Designing a minibinder for a banana-family protein

The binder covers a helical surface where leucines lie among acidic and basic side chains. That surface belongs to an ornithine cyclodeaminase/mu-crystallin family protein from Musaceae, and the sequence may represent just one domain. Every structure and binding outcome here is computed; nothing has been measured.

Target: MGNSYSSVEEEKRLNHQLDFCTDLLRELKRKISEAERDGDGKFKKRLKRDKEKYLTTAGKLCDCTEEYERMEAAYDDLRKQKAAMEAEAARLVEEVRSLEKGKRDDDNKAADEDKPDEDPSSGCIIS

Starting binder: LRYFRLVWRFILRVNRIDGPVNEKDVNAAVAFFEREAATAPGEDAEEARRALKTFKRLVKKLRQ

Modelled complex:
Amino acid sequence: MGNSYSSVEEEKRLNHQLDFCTDLLRELKRKISEAERDGDGKFKKRLKRDKEKYLTTAGKLCDCTEEYERMEAAYDDLRKQKAAMEAEAARLVEEVRSLEKGKRDDDNKAADEDKPDEDPSSGCIIS
Amino acid sequence: LRYFRLVWRFILRVNRIDGPVNEKDVNAAVAFFEREAATAPGEDAEEARRALKTFKRLVKKLRQ
Repeated sequence: MGNSYSSVEEEKRLNHQLDFCTDLLRELKRKISEAERDGDGKFKKRLKRDKEKYLTTAGKLCDCTEEYERMEAAYDDLRKQKAAMEAEAARLVEEVRSLEKGKRDDDNKAADEDKPDEDPSSGCIIS
Repeated sequence: LRYFRLVWRFILRVNRIDGPVNEKDVNAAVAFFEREAATAPGEDAEEARRALKTFKRLVKKLRQ
């Protein structure tokens, strides 16, 4: 159970998440329109599916506390998967560079990448 | 934070994936928040006003 002082911070977080989700909606609608104009039905179908998946995850944020916690976990997992893919790409670039110029010495520093995440926009029941 | 959570539900309702926003639903959502801001007790009315402001801003983004 949360304490009262987190309500102001939660509102700020929800506001930012709402802006972020809305910006993504706008971008996806724009890209779908561009794909329709260009006649790329396969690309359009993929963008619509990705939009629907994201909206489904975010759109349950007001159902209940348990749903809120599950949605946060799912959203955080998706964000971690994205970060992991970006980190893997960066490692592959570094491996190529190391093979060309000698191996970089990053063995002691990391078994893992850092996990800078933004909190998901999952929410609780609407009263 | 009940009103802020309703903002997303209204955004999803007014939004059409391959068309412009449903303006009748936008007007209905605005009317809901305005009614709550006029009738709810103190802090709830303040939240409703902030949520309305956010909703209008987000709808504007969806329009362009």

The 64-residue binder initially meets the target mainly through its first and third helices. Each round makes replacements in the baseline, the best binder so far, and is judged against it.

Round 1. Problem: Is R9P predicted to enhance affinity, reduce it or leave it alone? Solution: Reduce it sharply. Binder R9, in helix 1, has no steady target contact, yet the variant has no reliable pose. Proline cannot donate a backbone hydrogen bond, so it probably disrupts the helix. The baseline stays.

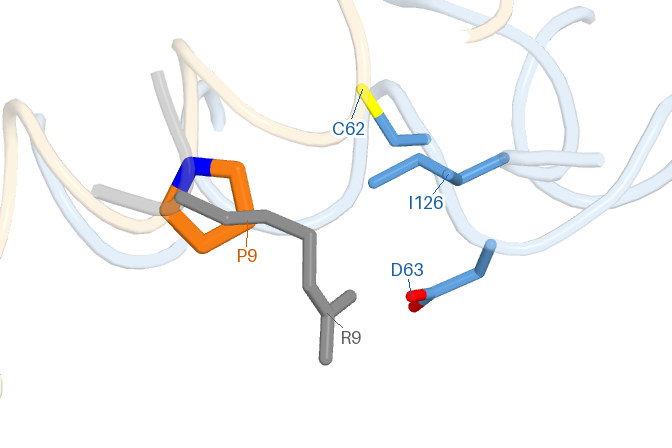
R9P on the earlier pose near target C62 and D63, with the old side chain gray, the new one orange and target residues blue. These views use one predicted model apiece and draw its polar contacts as dashes; the description keeps to bonds found in a majority of the models.

Round 2. Problem: Do W8T, I11A and L12I together improve predicted binding? Solution: No, they are a regression and are dropped. In helix 1, binder W8 lies against target L18, C21 and L25, I11 grazes the target, and L12 has no steady partner. The variant cannot be placed confidently. Losing tryptophan's broad hydrophobic face is a plausible cause, though untested alone.

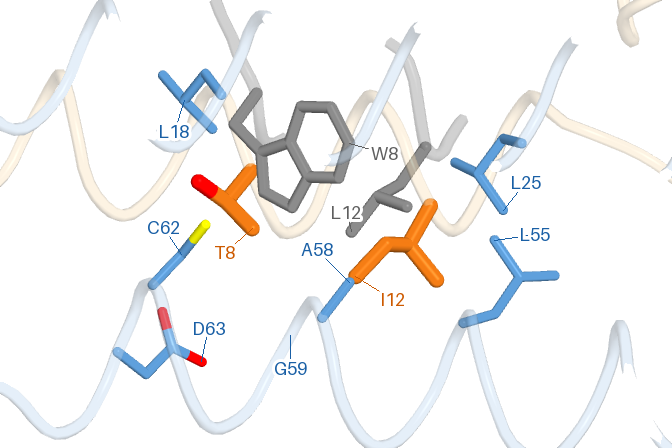
W8T and L12I near target L18, L25, L55 and C62.

Round 3. Problem: Does N15L damage the interface? Solution: No, predicted binding holds, and the baseline stays. This helix 1 position trades a hydrogen bond to target K29 for packing against target L25. The pose shifts and binder W8 reaches target C62, so new nonpolar contact may offset the lost bond.

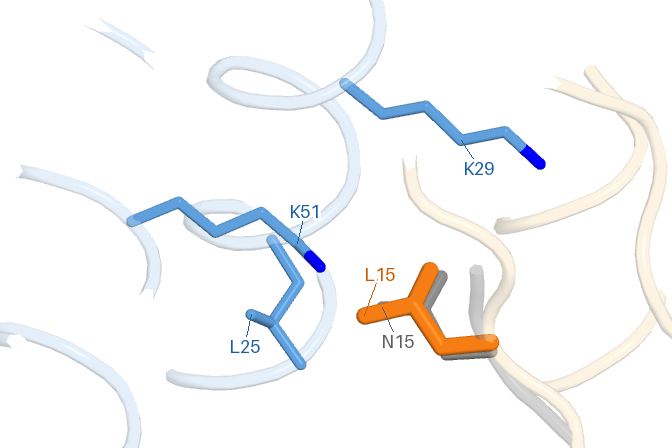
N15L near target L25, K29 and K51, with the old binder laid onto the new pose.

Round 4. Problem: Is predicted binding worse or better with R2E, L6H and L58P? Solution: Much worse, so all are discarded. Binder R2 and L6 in helix 1 lack steady contacts, while L58 in helix 3 rests on target L18, D19 and T22. No dependable pose emerges. Proline in an interface helix is the leading suspect, but the blame cannot be separated.

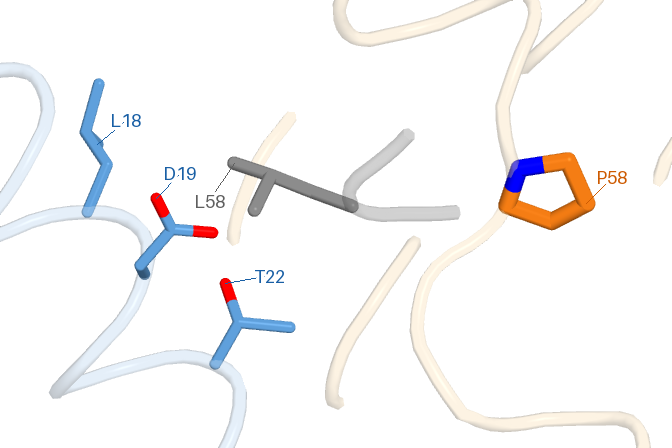
L58P on the earlier pose beside target L18, D19 and T22.

Round 5. Problem: Do L1Y, R5F and K61N reduce affinity? Solution: Yes, predicted affinity falls, and the baseline stands. Binder L1, at the chain's tip, contacts target E10, E11 and L14, and R5 in helix 1 brushes target E10. In helix 3, K61 forms salt bridges with target D19 and D23, which neutral asparagine cannot do. That may contribute, but the variant's pose is too uncertain to tell.

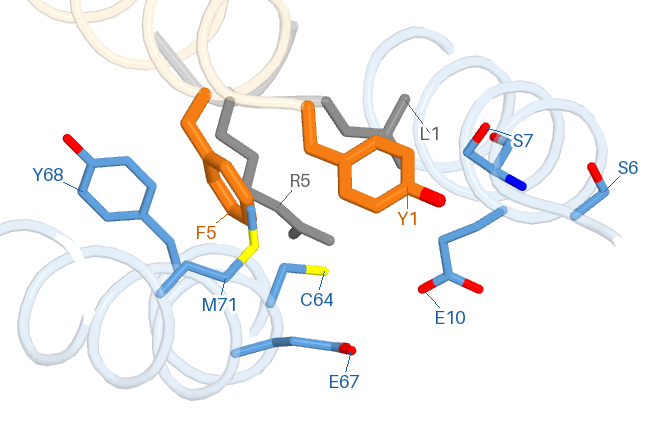
R5F and L1Y near target S7, E10, Y68 and M71.

Round 6. Problem: How would you classify E43A's predicted effect on affinity? Solution: Enhancing, and it becomes the baseline. Neither residue at this helix 3 position steadily touches the target, so direct contacts do not explain the gain. The pose shifts; alanine may steady the helix or help by removing a charge near an acidic partner.

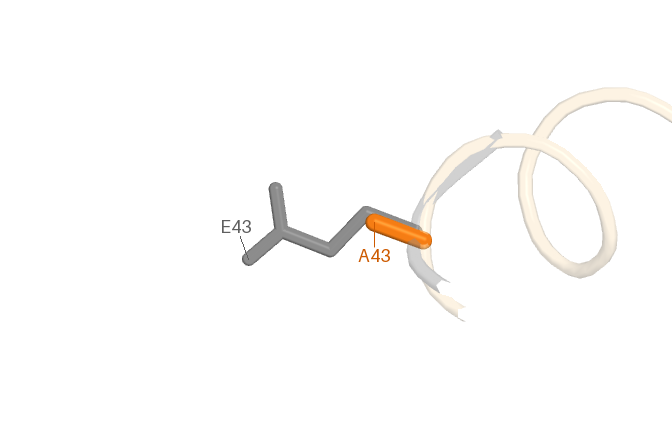
E43A with the old binder laid onto the new pose, and no target residue close enough to draw.

Round 7. Problem: Does V7M represent an improvement? Solution: No, predicted binding regresses, and valine stays. Both side chains contact target L18 from helix 1, but the pose moves. Binder R16 and I17 leave target K29 and I32 for K51 and E52, and binder T54 loses its hydrogen bond to target N15. The longer methionine may fit this spot poorly.

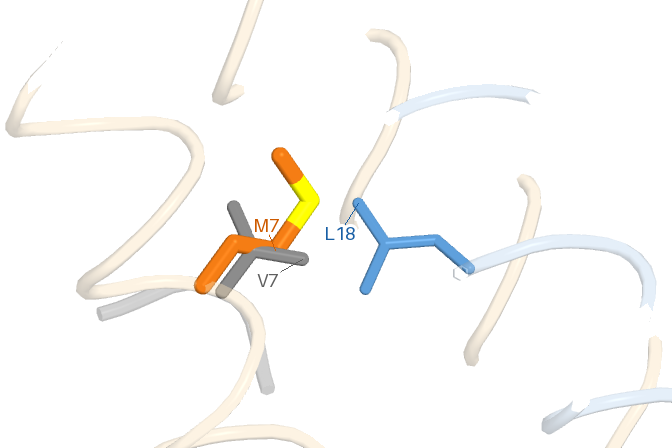
V7M beside target L18.

Round 8. Problem: Does R57N harm the interface? Solution: Yes, predicted binding suffers, so arginine remains. From helix 3, binder R57 hydrogen-bonds to target N15 and forms a salt bridge with target D19. Asparagine keeps no steady contact, probably because it lacks both the reach and the charge.

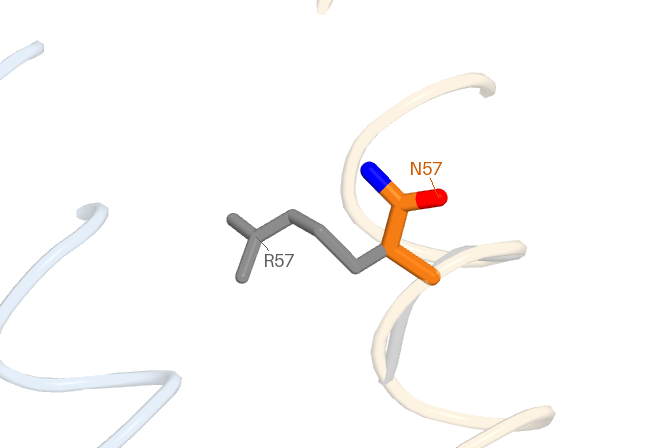
R57N with the old binder laid onto the new pose, and no target residue close enough to draw.

Round 9. Problem: Is binding expected to be worse or better with R50N? Solution: Worse, and the baseline stays. Binder R50, also in helix 3, lies against target E11 and pairs with its charge. Asparagine only skims that glutamate, and the pose shifts. A long, positive side chain seems the better match.

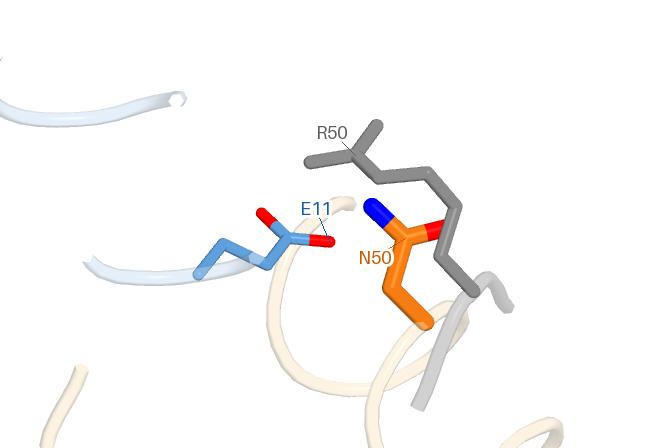
R50N beside target E11.

Round 10. Problem: Do R5E, N15Q and L58I lower affinity? Solution: Yes, predicted affinity decreases, and none is kept. Binder position 5 goes from packing on target M71 to placing a negative charge near target E69. Glutamine 15 keeps target L25 and adds L55 but loses the K29 hydrogen bond. Isoleucine 58 holds target L18 and T22 but not D19. Charge repulsion is plausible, though the pose also shifts and no replacement is isolated.

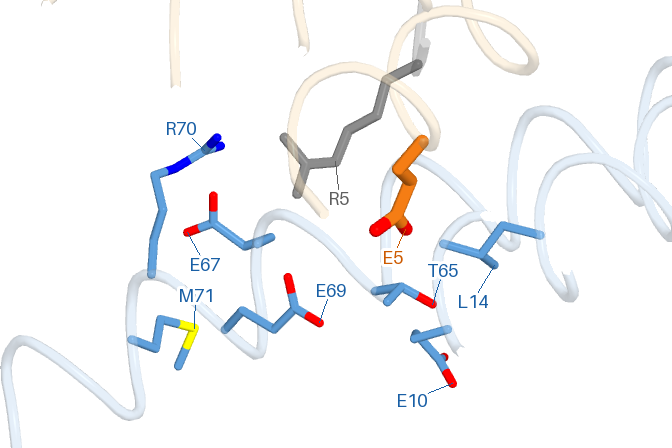
R5E near target E10, E67, E69 and M71.

Round 11. Problem: Are W8E, R9Q and R35F together enhancing, reducing or neutral? Solution: Strongly affinity-reducing in the prediction, so they are dropped. Binder W8 now sits against target L18, C21 and A58, while R9 and helix 2's R35 have no steady contacts. The variant finds no convincing pose. A charged glutamate would suit that nonpolar patch poorly, although its companions may also matter.

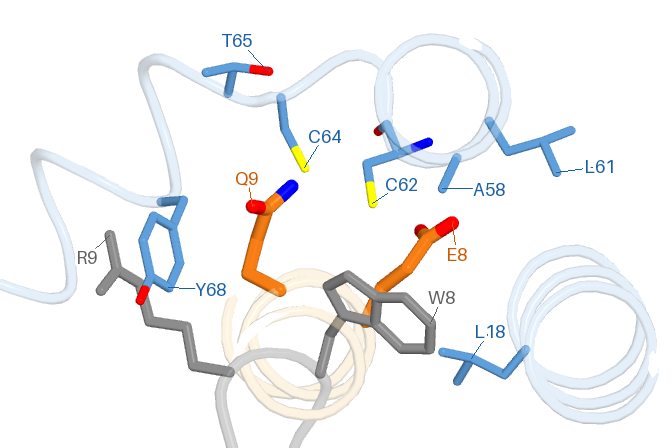
W8E and R9Q near target L18, A58, L61 and C62.

Round 12. Problem: Does A28E improve binding? Solution: Yes, it is a predicted improvement and joins the baseline. This helix 2 position has no steady target contact before or after, but the pose shifts. Binder R5 and R9 gain salt bridges to target E69 and D63, respectively, while binder N15 and R16 release target K29 and I17 leaves target I32. The new charge pairs may explain the gain; how glutamate brings them about is unclear.

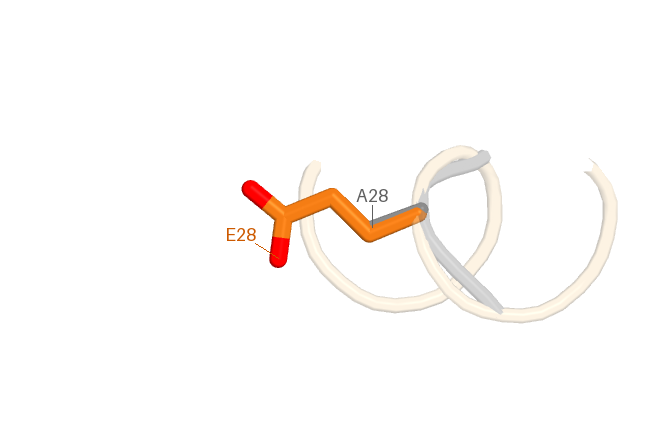
A28E with the old binder laid onto the new pose, and no target residue close enough to draw.

Round 13. Problem: Does N15A damage the interface? Solution: Yes, predicted binding suffers badly, and the baseline stands. Binder N15 now nestles against target L25 and L55, whereas alanine scarcely reaches L25. Binder L12 also loses target A58, and binder D18 its salt bridge to target K44. With these particular neighbours, the smaller side chain may leave a gap.

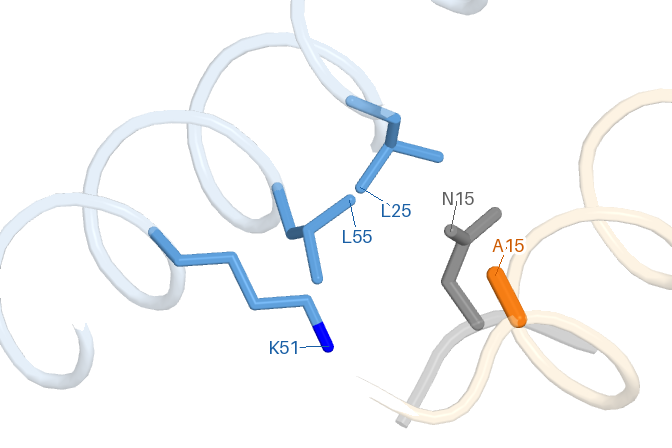
N15A near target L25, K51 and L55.

Round 14. Problem: Is predicted binding worse or better with V7A, N15A and I17E? Solution: Better, and all three enter the baseline. Alanine 7 only grazes target L18, while binder W8 gains target L14 and Q17. Alanine 15 now packs against target L25, and its backbone hydrogen-bonds to target K51. Loop position 17 gives up target K48 and E52, its glutamate lightly touching K29 and K51. Since N15A alone fares badly, its companions apparently change the fit, though neither can take sole credit.

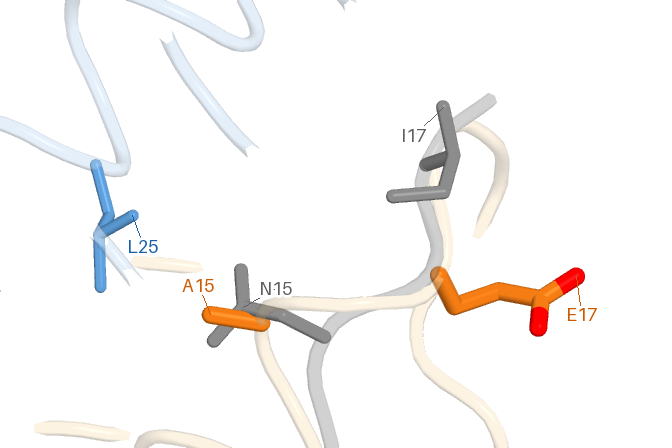
I17E and N15A with target L25, the old binder laid onto the new pose.

Round 15. Problem: Does F4Q reduce affinity? Solution: No, predicted affinity is steady, and the baseline stays. In helix 1, phenylalanine contacts target E11 and N15. Glutamine keeps only E11 but hydrogen-bonds to it, and binder I11 gains target L18. This polar patch seems to accept either a ring or an amide.

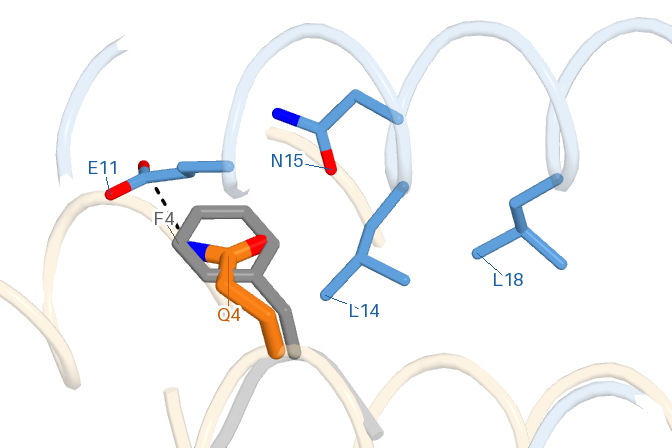
F4Q near target E11, L14, N15 and L18.

Round 16. Problem: How would you classify N22S? Solution: Neutral for predicted affinity, so it is not kept. Both small polar residues sit in a binder loop without steady target contact. Elsewhere, gained packing on target K48 and L25 may balance lost hydrogen bonds to target N15 and K29.

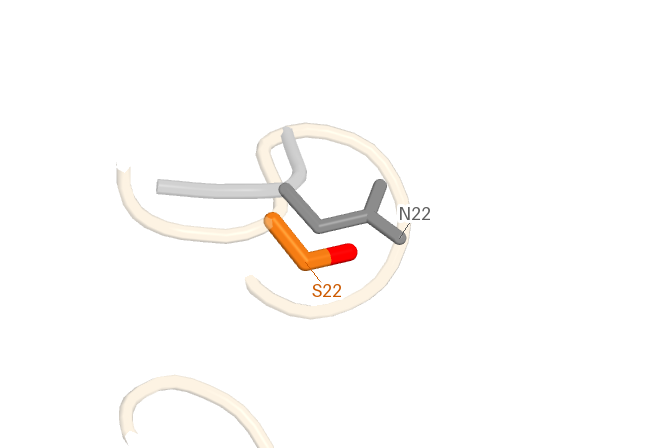
N22S, with no target residue close enough to draw.

Round 17. Problem: Is K53A an improvement? Solution: No, predicted binding is neither better nor worse, and lysine stays. This helix 3 position has no steady partner either way. Binder R5 gains contacts with target L14 and T65, without evident benefit.

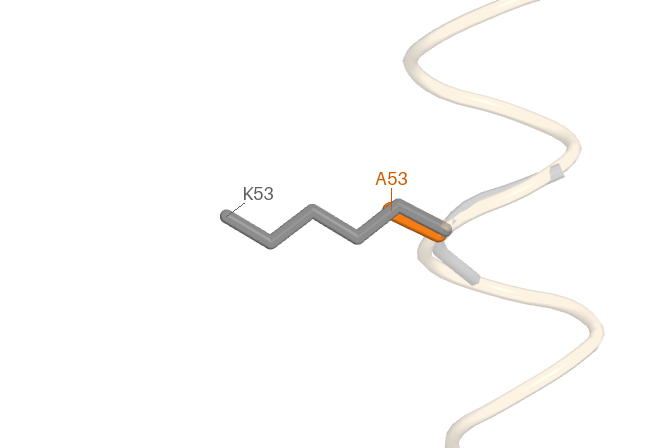
K53A, with no target residue close enough to draw.

Round 18. Problem: Does A37I hurt the interface? Solution: No, binding is expected to hold, and the baseline is unchanged. Neither residue steadily touches the target from helix 2, which probably makes the added bulk unimportant.

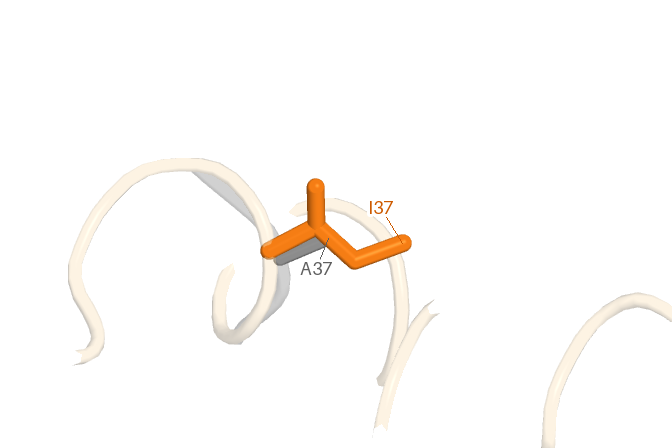
A37I, with no target residue close enough to draw.

Round 19. Problem: Is predicted binding worse or better with K61T? Solution: Neither, so lysine remains. Threonine gives up the salt bridges to target D19 and D23, keeps T22 and adds R26. Binder L62 also gains target L25 but loses its backbone bond to target K29. The new packing may compensate for the lost charge.

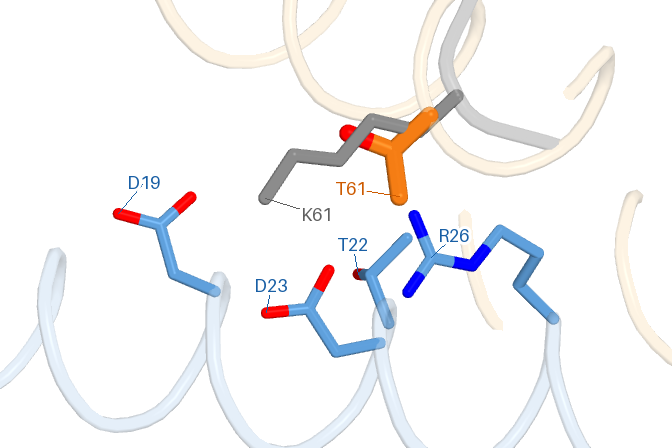
K61T near target D19, T22, D23 and R26.

The best design comes from round 14 and carries V7A, N15A, I17E, A28E and E43A. Its modelled interface is confident, and its predicted binding is far better than the starting binder's.

Final binder: LRYFRLAWRFILRVAREDGPVNEKDVNEAVAFFEREAATAPGADAEEARRALKTFKRLVKKLRQ

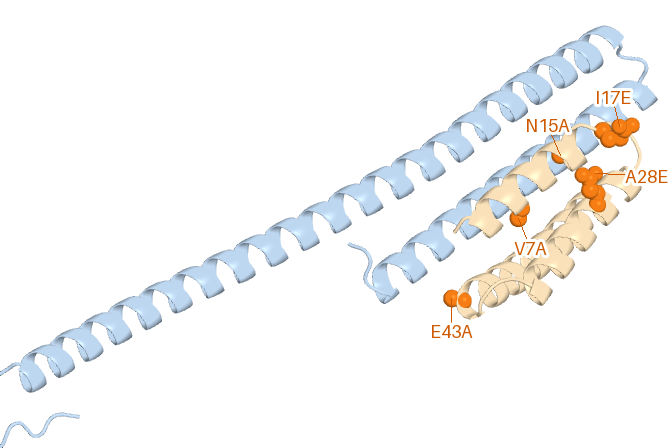
The final complex, with the target pale blue, the binder pale orange and side chains that differ from the start as orange spheres.

So what does this target want? The predictions favor a hydrophobic centre, with binder W8 against target L14, L18, L61 and C62, binder L12 against target L55 and A58, and binder L58 against target L18 and T22. Around it they favor long, positive side chains, most clearly binder R50 facing target E11 and R57 facing target D19. In the final model, binder R5, R9 and R16 also pair with target acids, while binder D18 meets target K48 and K51.

Binder positions 4 and 61 tolerate glutamine and threonine, respectively. Alanine at 15 is favored only alongside V7A and I17E, whereas A28E and E43A help without steady contacts of their own. The predictions argue against helix prolines, methionine at 7, and short, neutral replacements for R50 or R57. Less certainly, since these changes come only in groups, they discourage replacing W8 or putting an acid at position 5.